# Mutations in a nanobody designed against a Bacillus coahuilensis protein

The target is the group-specific protein from Bacillus coahuilensis.

Target sequence: MKNETELALHVKAIASDILELILNEEKQYDESQMRNSLEYMTRCVRDLVNVYVDTIEDHEEHLKHTVSKAKVSLNILSLPTHSFSRKME

Starting nanobody, numbered sequentially along the chain: EVQLAESGGGLVEPGGSLRLSCAASGRALSNFEMGWGRQAPGKQRELVATIYIMGSTLYVDSVKGRFTISRDNAKNTVYLQMNSLKPEDTAVYYCNAMIYYSPDSYIESWGQGTQVTVSS

Folding the sequences together gives this model.
Amino acid sequence: MKNETELALHVKAIASDILELILNEEKQYDESQMRNSLEYMTRCVRDLVNVYVDTIEDHEEHLKHTVSKAKVSLNILSLPTHSFSRKME
Amino acid sequence: EVQLAESGGGLVEPGGSLRLSCAASGRALSNFEMGWGRQAPGKQRELVATIYIMGSTLYVDSVKGRFTISRDNAKNTVYLQMNSLKPEDTAVYYCNAMIYYSPDSYIESWGQGTQVTVSS
Repeated sequence: MKNETELALHVKAIASDILELILNEEKQYDESQMRNSLEYMTRCVRDLVNVYVDTIEDHEEHLKHTVSKAKVSLNILSLPTHSFSRKME
Repeated sequence: EVQLAESGGGLVEPGGSLRLSCAASGRALSNFEMGWGRQAPGKQRELVATIYIMGSTLYVDSVKGRFTISRDNAKNTVYLQMNSLKPEDTAVYYCNAMIYYSPDSYIESWGQGTQVTVSS
């Protein structure tokens, strides 16, 4: 498996975990958690499109940053909210 | 801070099996992305198996179908079941725990490793 493909599969695995979390009707998320997680995953989608359409030179480095954003998105939904500090102003 | 301690390594014949364990202390593993890396002599460490918080897993091609990562949050332990072992699996195996708080801010811990040697 090429390194690029391997990194993309990590994003898929993380997205699968996010999907499992958001489909659990017993879990509650505040608006900030949902908005921040959506922002990170939306940026991941844009990153993946850039790789797919081949508009960037270093796919591996690009995808490493994509994986990092996906991991943050998952953690925003799964970890205690005091673990994250995102200044709104 | 999480501390990780690997065990279960040893000498095994080709085709054999081993189960590695990674016991964590200091923090609950349920909040961590966990993984197993390995480093063969003269080579860079490579992450070979990953398990995410809700249980999704990923493996590198060289071990896919032979290795299985799992976690037991009640025992605060992660496992690597290694089947159909080959000489090229010979390496020091390290447990990995990671949490990303932002794209540039994360906590990562590695254990001290356990030796796996596959030889006749």

Every structure and binding outcome described here is a computational prediction, not a measurement.

## 1. M54A

In the nanobody's CDR2, Met54 lies against target Asp17, Glu20 and Leu21, and its backbone hydrogen-bonds to Asp17. With M54A, the complex is predicted to form less readily. Alanine keeps the backbone bond but no longer reaches Glu20. The long methionine probably covers this helical surface better, and it stays.

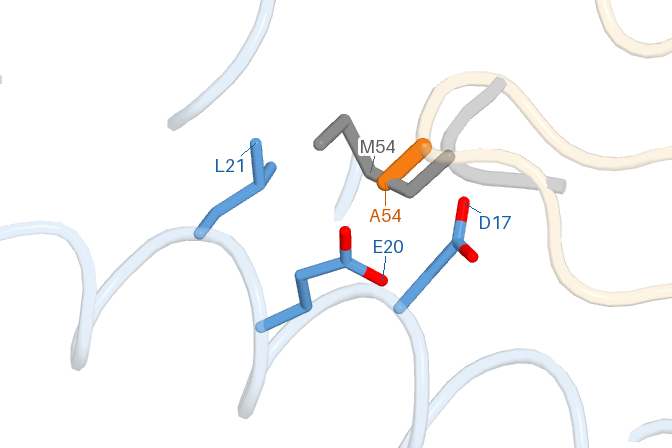
M54A beside target Asp17, Glu20 and Leu21, with the old side chain gray, the new one orange and target residues blue. In every panel, a dashed line is a polar contact in that particular model; the description keeps to bonds found in a majority of the models.

## 2. S102G

Ser102 in CDR3 only grazes target Val72. The S102G variant's affinity is estimated to be close to that of the parent sequence, which is retained. Glycine is just as peripheral, and although the neighboring Pro103 loses contact with target Lys69 and Val72, the serine side chain seems to contribute little.

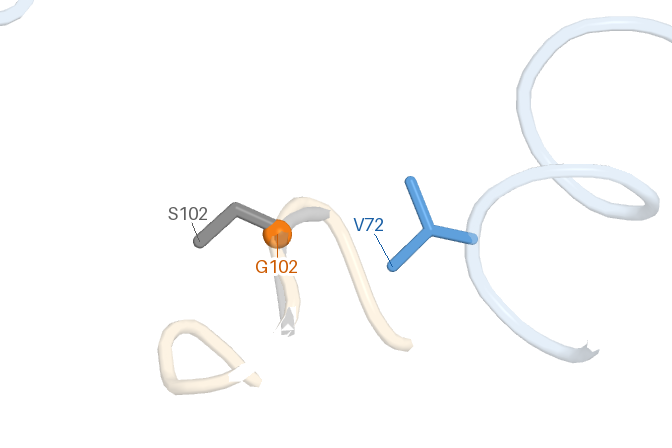
S102G beside target Val72.

## 3. S56G

Ser56 in CDR2 rests on target Ala13 and hydrogen-bonds to its backbone, while bonding to target Asp17 through both side chain and backbone. S56G is predicted to be a much weaker binder and is discarded. No reliable pose emerges. Glycine removes the hydroxyl and adds flexibility, which probably undoes an anchoring hydrogen-bond network.

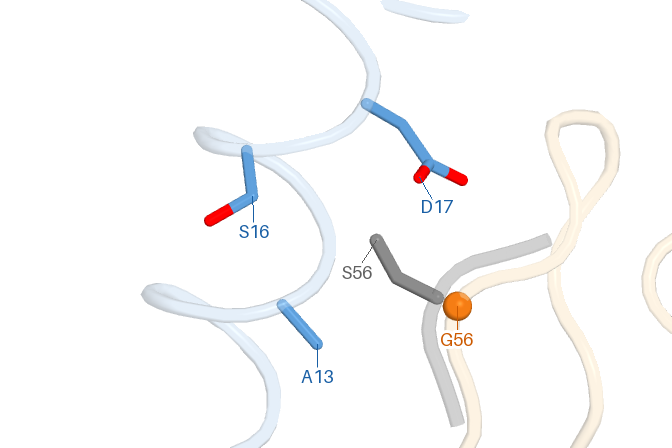
S56G with target Ala13, Ser16 and Asp17.

## 4. E33Q/Y52I

Glu33 in CDR1 forms a salt bridge with target Lys71. Tyr52 in CDR2 hydrogen-bonds to target His10 and packs against Ala13, Ile14 and Leu74. Introduced into the parent sequence, E33Q/Y52I severely impairs predicted binding and is dropped. The variant cannot be placed with confidence. Losing the charge or the hydrogen-bonding aromatic ring could each be responsible.

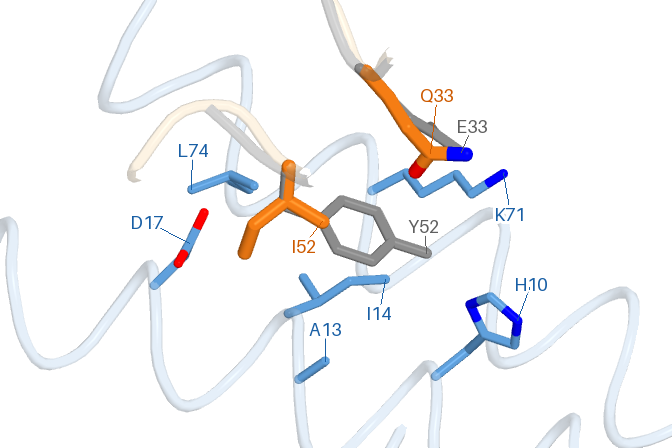
E33Q/Y52I laid onto the parent's pose, with target His10, Ala13, Ile14, Lys71 and Leu74.

## 5. S56N/Y101H

Ser56 bonds to target Ala13 and Asp17, while Tyr101 in CDR3 contacts target Ser83 and Phe84. With S56N/Y101H, the complex is expected to form far less readily, so the parent stands. The binding mode is uncertain. Asparagine may be too large to reproduce serine's bonds, though the histidine could also contribute.

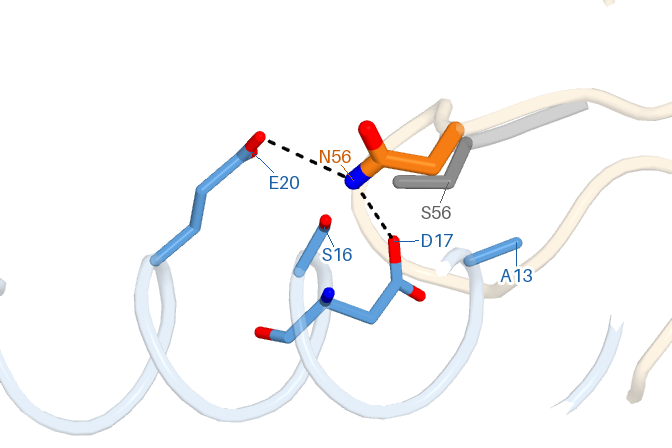
S56N with target Ala13, Ser16, Asp17 and Glu20.

## 6. I53Y/S102V

Ile53 in CDR2 touches target Ser78 and bonds to Asp17 through its backbone, while Ser102 skims target Val72. The affinity of I53Y/S102V is estimated to be far below the parent's, and the pair is set aside. No dependable pose is found. Tyrosine may crowd the interface, or the branched valine may strain CDR3.

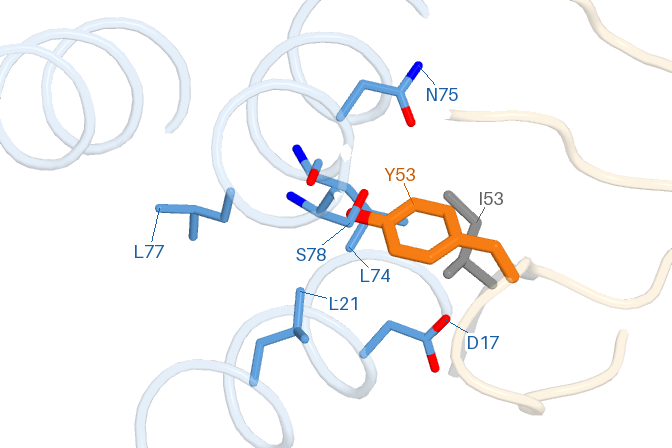
I53Y laid onto the parent's pose, with target Asp17, Leu21, Leu74, Asn75 and Ser78.

## 7. A28G/I99L

Ala28 in CDR1 has no consistent target contact, and Ile99 in CDR3 only brushes target Asn75 and Leu79. A28G/I99L is predicted to be a stronger binder and becomes the parent sequence. Leu99 settles against both residues and the adjacent Tyr100 gains target Val72, while Gly28 stays clear of the interface. Leucine branches farther from the backbone and may fit better, but its effect is not separated from the glycine's.

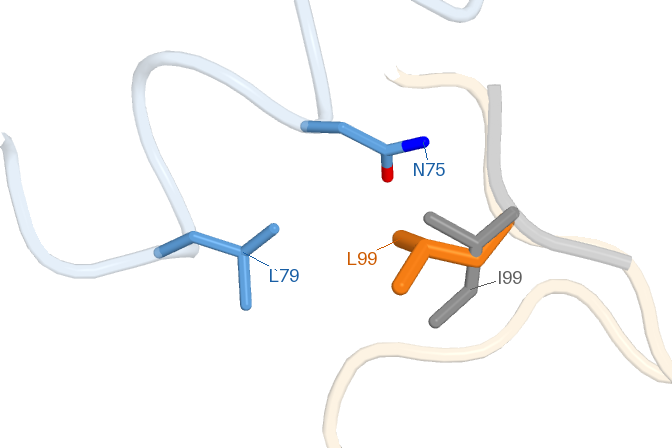
I99L with target Asn75 and Leu79.

## 8. M54A

In the new parent, Met54 still covers target Asp17, Glu20 and Leu21. The M54A mutation again impairs computed binding and is not kept. This time alanine touches all three, but the nanobody's Ser56 loses its bond to the backbone of target Ala13. In both backgrounds, the shorter side chain may let CDR2 settle less favorably.

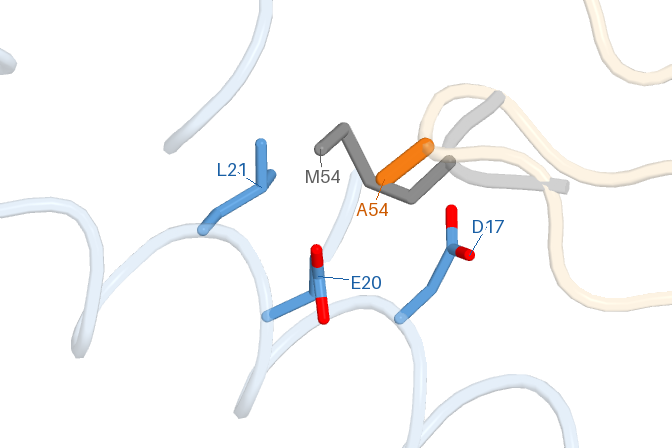
M54A with target Asp17, Glu20 and Leu21.

## 9. N31S/S102G

Asn31 in CDR1 lies against target Leu79, and Ser102 sits at the edge of target Val72. With N31S/S102G, the modelled complex forms far less readily, and the parent is unchanged. Both positions keep their contacts, and the nanobody's Pro103 leaves Val72, as it did in round 2. The contacts therefore do not explain the drop. Since S102G alone was neutral in the earlier parent, suspicion falls on N31S or the combination.

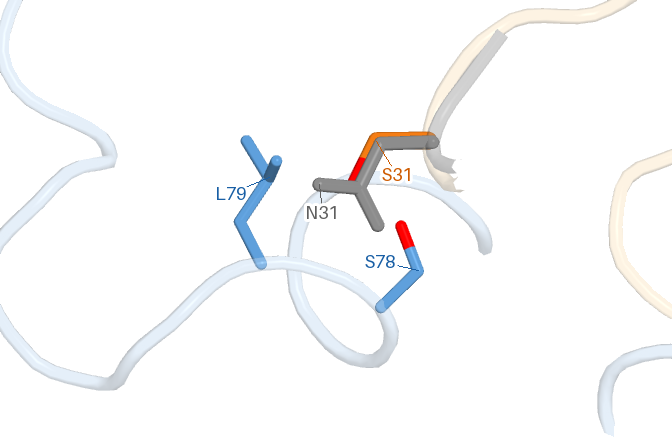
N31S with target Ser78 and Leu79.

## 10. L58V/M98Q

Leu58 in CDR2 packs against target Leu9 and His10, whereas Met98 in CDR3 makes no lasting contact. The L58V/M98Q variant's affinity is estimated to exceed the parent's, and both mutations are carried forward. Val58 preserves the packing, and Gln98 adds a hydrogen bond to target Lys71. An amide oxygen suits lysine's ammonium group, making this a plausible source of the gain, although valine may share the credit.

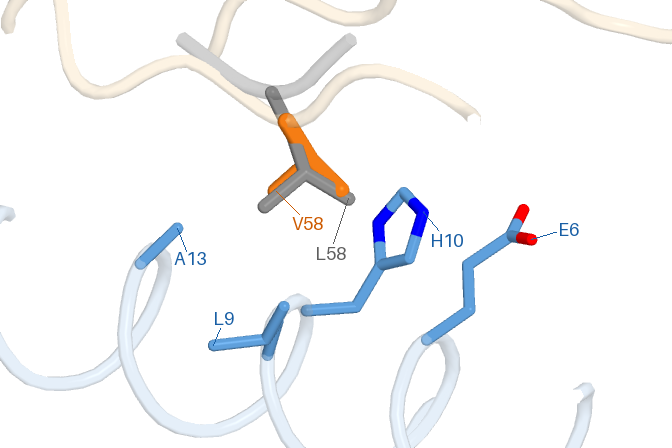
L58V with target Glu6, Leu9, His10 and Ala13.

## 11. Y52S/M54N

The nanobody's Tyr52 bonds to target His10 and now contacts Ala13, Ile14, Lys71 and Leu74, while Met54 spans target Asp17, Glu20 and Leu21. Y52S/M54N is computed to be a much weaker binder and is rejected. Ser52 and Asn54 reach only Asp17, and the nanobody's Ile53 and Ser56 each lose a hydrogen bond. Smaller polar side chains probably cannot replace the buried surface, despite new bonds from CDR1.

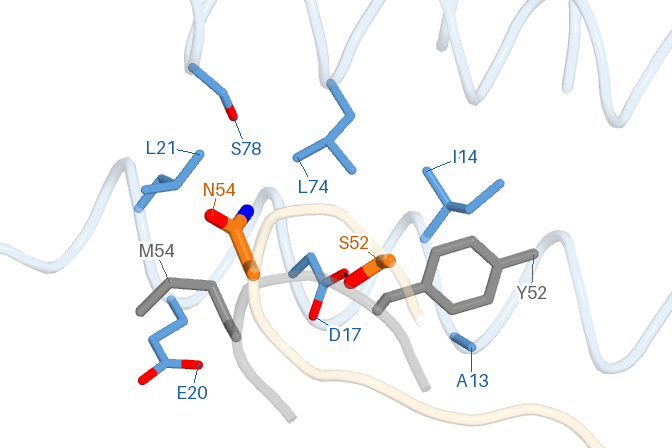
Y52S/M54N with target Ala13, Ile14, Asp17, Glu20, Leu21 and Leu74.

## 12. Y100D

Tyr100 in CDR3 lies across target Ser68 and Lys71, with a backbone hydrogen bond to Asn75. Placed in the parent sequence, Y100D sharply impairs predicted binding and is not adopted. Aspartate keeps the backbone bond but loses Ser68 and forms no salt bridge with Lys71. The nanobody's Gln98 also loses its bond to that lysine. The site appears to favor a broad ring over a short, charged group.

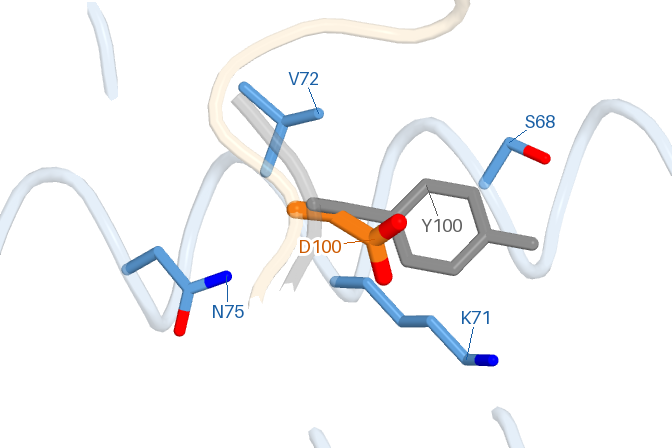
Y100D with target Ser68, Lys71, Val72 and Asn75.

## 13. Y52K/Y100R

The nanobody's Tyr52 and Tyr100 both touch target Lys71, and they bond to His10 and Asn75, respectively. With Y52K/Y100R, the complex is predicted to form far less readily, and both tyrosines stay. No credible pose is obtained. Removing two rings and adding positive charges near a lysine could both hurt, and the mutations' shares are unknown.

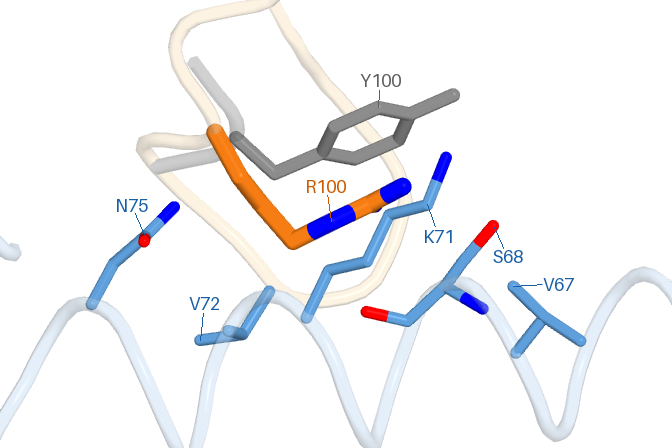
Y100R laid onto the parent's pose, with target Ser68, Lys71, Val72 and Asn75.

## 14. V58L/L99I

The nanobody's Val58 contacts target Leu9 and His10, and its Leu99 contacts target Asn75 and Leu79. V58L/L99I, which restores two starting residues, has a lower estimated affinity than the parent and is dropped. Leu58 touches the same partners as valine, while Ile99 loses Asn75. Together with round 7, this is consistent with leucine fitting better at position 99, although position 58 may also matter.

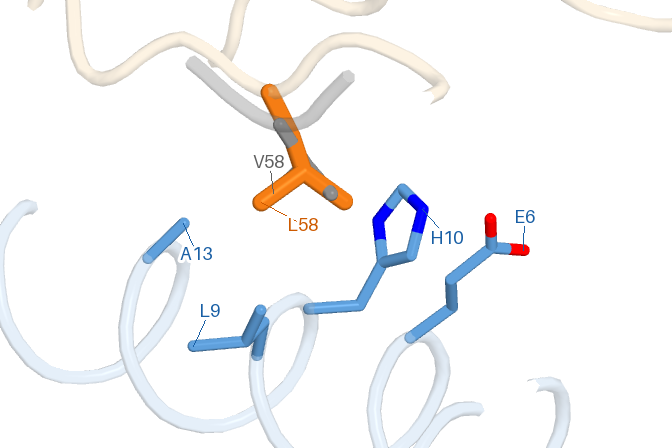
V58L with target Glu6, Leu9, His10 and Ala13.

## 15. E33I

The nanobody's Glu33 both packs against target Lys71 and pairs with its charge. E33I is predicted to be a stronger binder and becomes the parent sequence. Isoleucine gives up the salt bridge but keeps the packing. The nanobody's Asn31 gains a backbone hydrogen bond to target Asn75, and its Tyr100 picks up target Val72. A nonpolar group may suit the lysine's hydrocarbon stem and cost less to bury than a carboxylate, while Gln98 still supplies a polar partner.

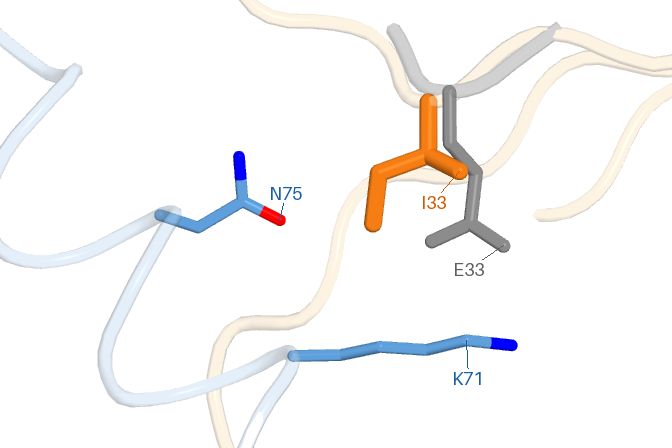
E33I with target Lys71 and Asn75.

## 16. Q98E

Gln98 in CDR3 hydrogen-bonds to target Lys71. Swapped into the parent sequence, Q98E leaves predicted binding about the same, so glutamine remains. Glutamate turns the hydrogen bond into a salt bridge. The added attraction may be offset by the cost of stripping water from a charged group.

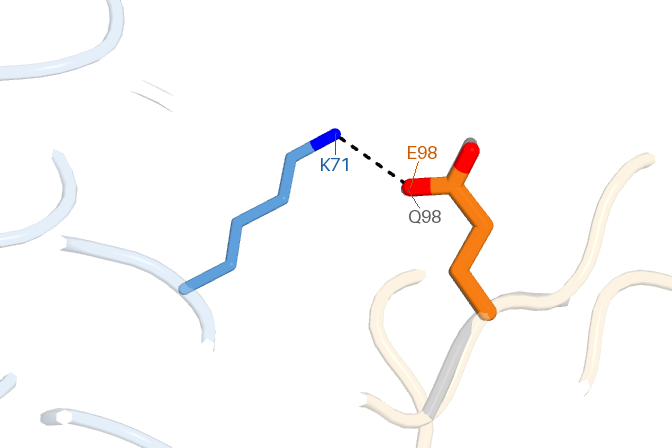
Q98E beside target Lys71.

## 17. Y100D

The nanobody's Tyr100 now covers target Ser68, Lys71 and Val72, with its backbone bonded to Asn75. With Y100D, the complex is again expected to form far less readily, and tyrosine is retained. Aspartate loses Ser68, the nanobody's Asn31 loses its bond to Asn75, and its Leu99 leaves target Leu79. As in round 12, the ring seems to support neighboring contacts as well as its own.

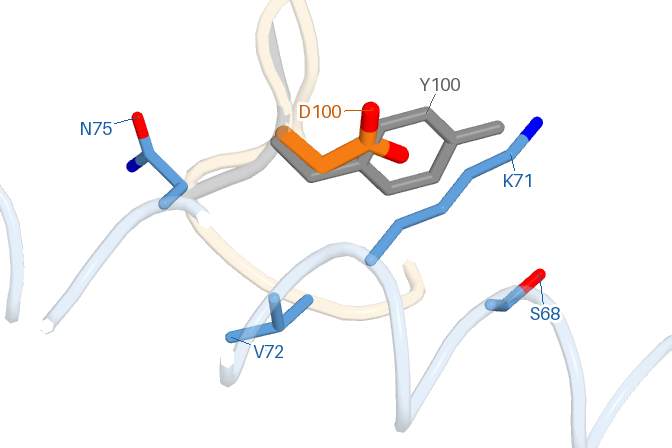
Y100D with target Ser68, Lys71, Val72 and Asn75.

## 18. I53F/S56D

In CDR2, Ile53 touches target Leu74 and Ser78 and bonds to Asp17 through its backbone, while Ser56 bonds to target Ala13 and Asp17. The affinity of I53F/S56D is estimated to be far below the parent's, and neither mutation is kept. Phe53 adds contact with target Asn75, but Asp56 loses the Ala13 bond and brings negative charge close to target Asp17 and Glu20. Repulsion and the loss of serine's hydroxyl are likely causes, though the phenylalanine may contribute.

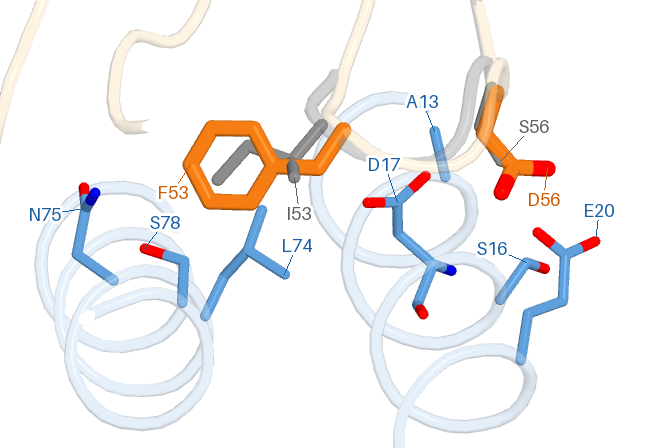
I53F/S56D with target Ala13, Asp17, Glu20, Leu74, Asn75 and Ser78.

## 19. Y59D

Tyr59 in CDR2 has no persistent contact with the target. Y59D is predicted to be about as effective a binder as the parent, which is retained. Aspartate also stays out of contact, which probably explains why such a large chemical change matters so little.

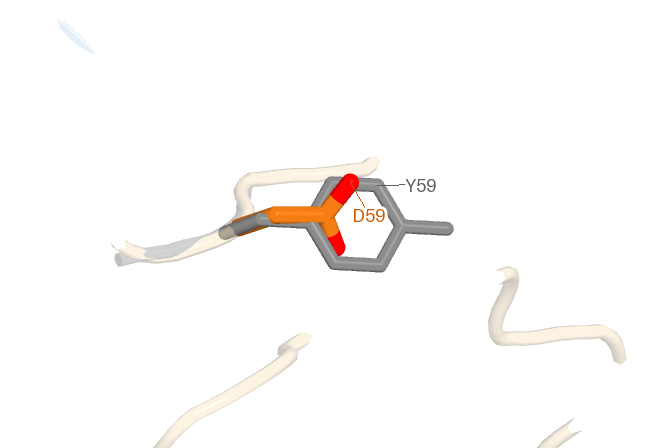
Y59D, with no target residue close enough to be drawn.

## The final design and the target's preferences

The best design is the one from round 15, carrying A28G/E33I/L58V/M98Q/I99L. Its interface is modelled with confidence, and its predicted binding is far better than that of the starting nanobody.

Final sequence: EVQLAESGGGLVEPGGSLRLSCAASGRGLSNFIMGWGRQAPGKQRELVATIYIMGSTVYVDSVKGRFTISRDNAKNTVYLQMNSLKPEDTAVYYCNAQLYYSPDSYIESWGQGTQVTVSS

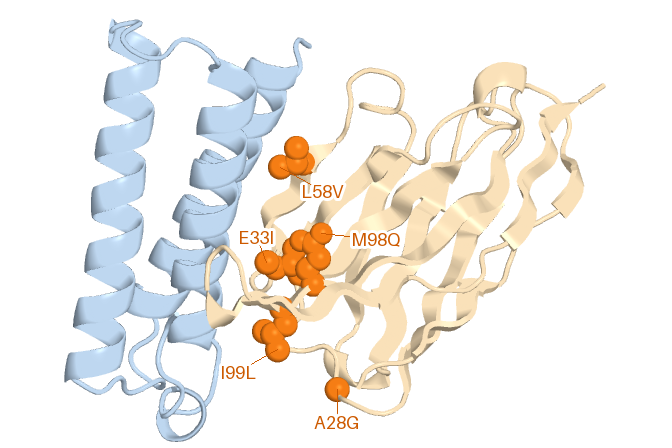
The final complex, with the target pale blue, the nanobody pale orange and side chains that differ from the start as orange spheres.

Along the target helix running from Leu9 to Leu21, the predictions favor a CDR2 that combines packing with well-placed hydrogen bonds. Serine at nanobody position 56 bonds to target Ala13 and Asp17, and methionine at 54 reaches target Glu20 and Leu21. Tyrosine at 52 bridges target His10 and Leu74, flanked by isoleucine at 53 and valine at 58, although these three positions were only changed in pairs of mutations.

Around target Lys71, Asn75 and Leu79, the predictions favor tyrosine at nanobody position 100, nonpolar isoleucine at 33, and glutamine or glutamate at 98 to meet the lysine's tip. Leucine at 99 and asparagine at 31 are supported less directly. A salt bridge to Lys71 offers no computed advantage at either 33 or 98.

The predictions argue against shortening the nanobody's Met54, replacing its Ser56 or giving up either central tyrosine. They also caution against negative charge near target Asp17 and Glu20 and, more tentatively, positive charge near target Lys71.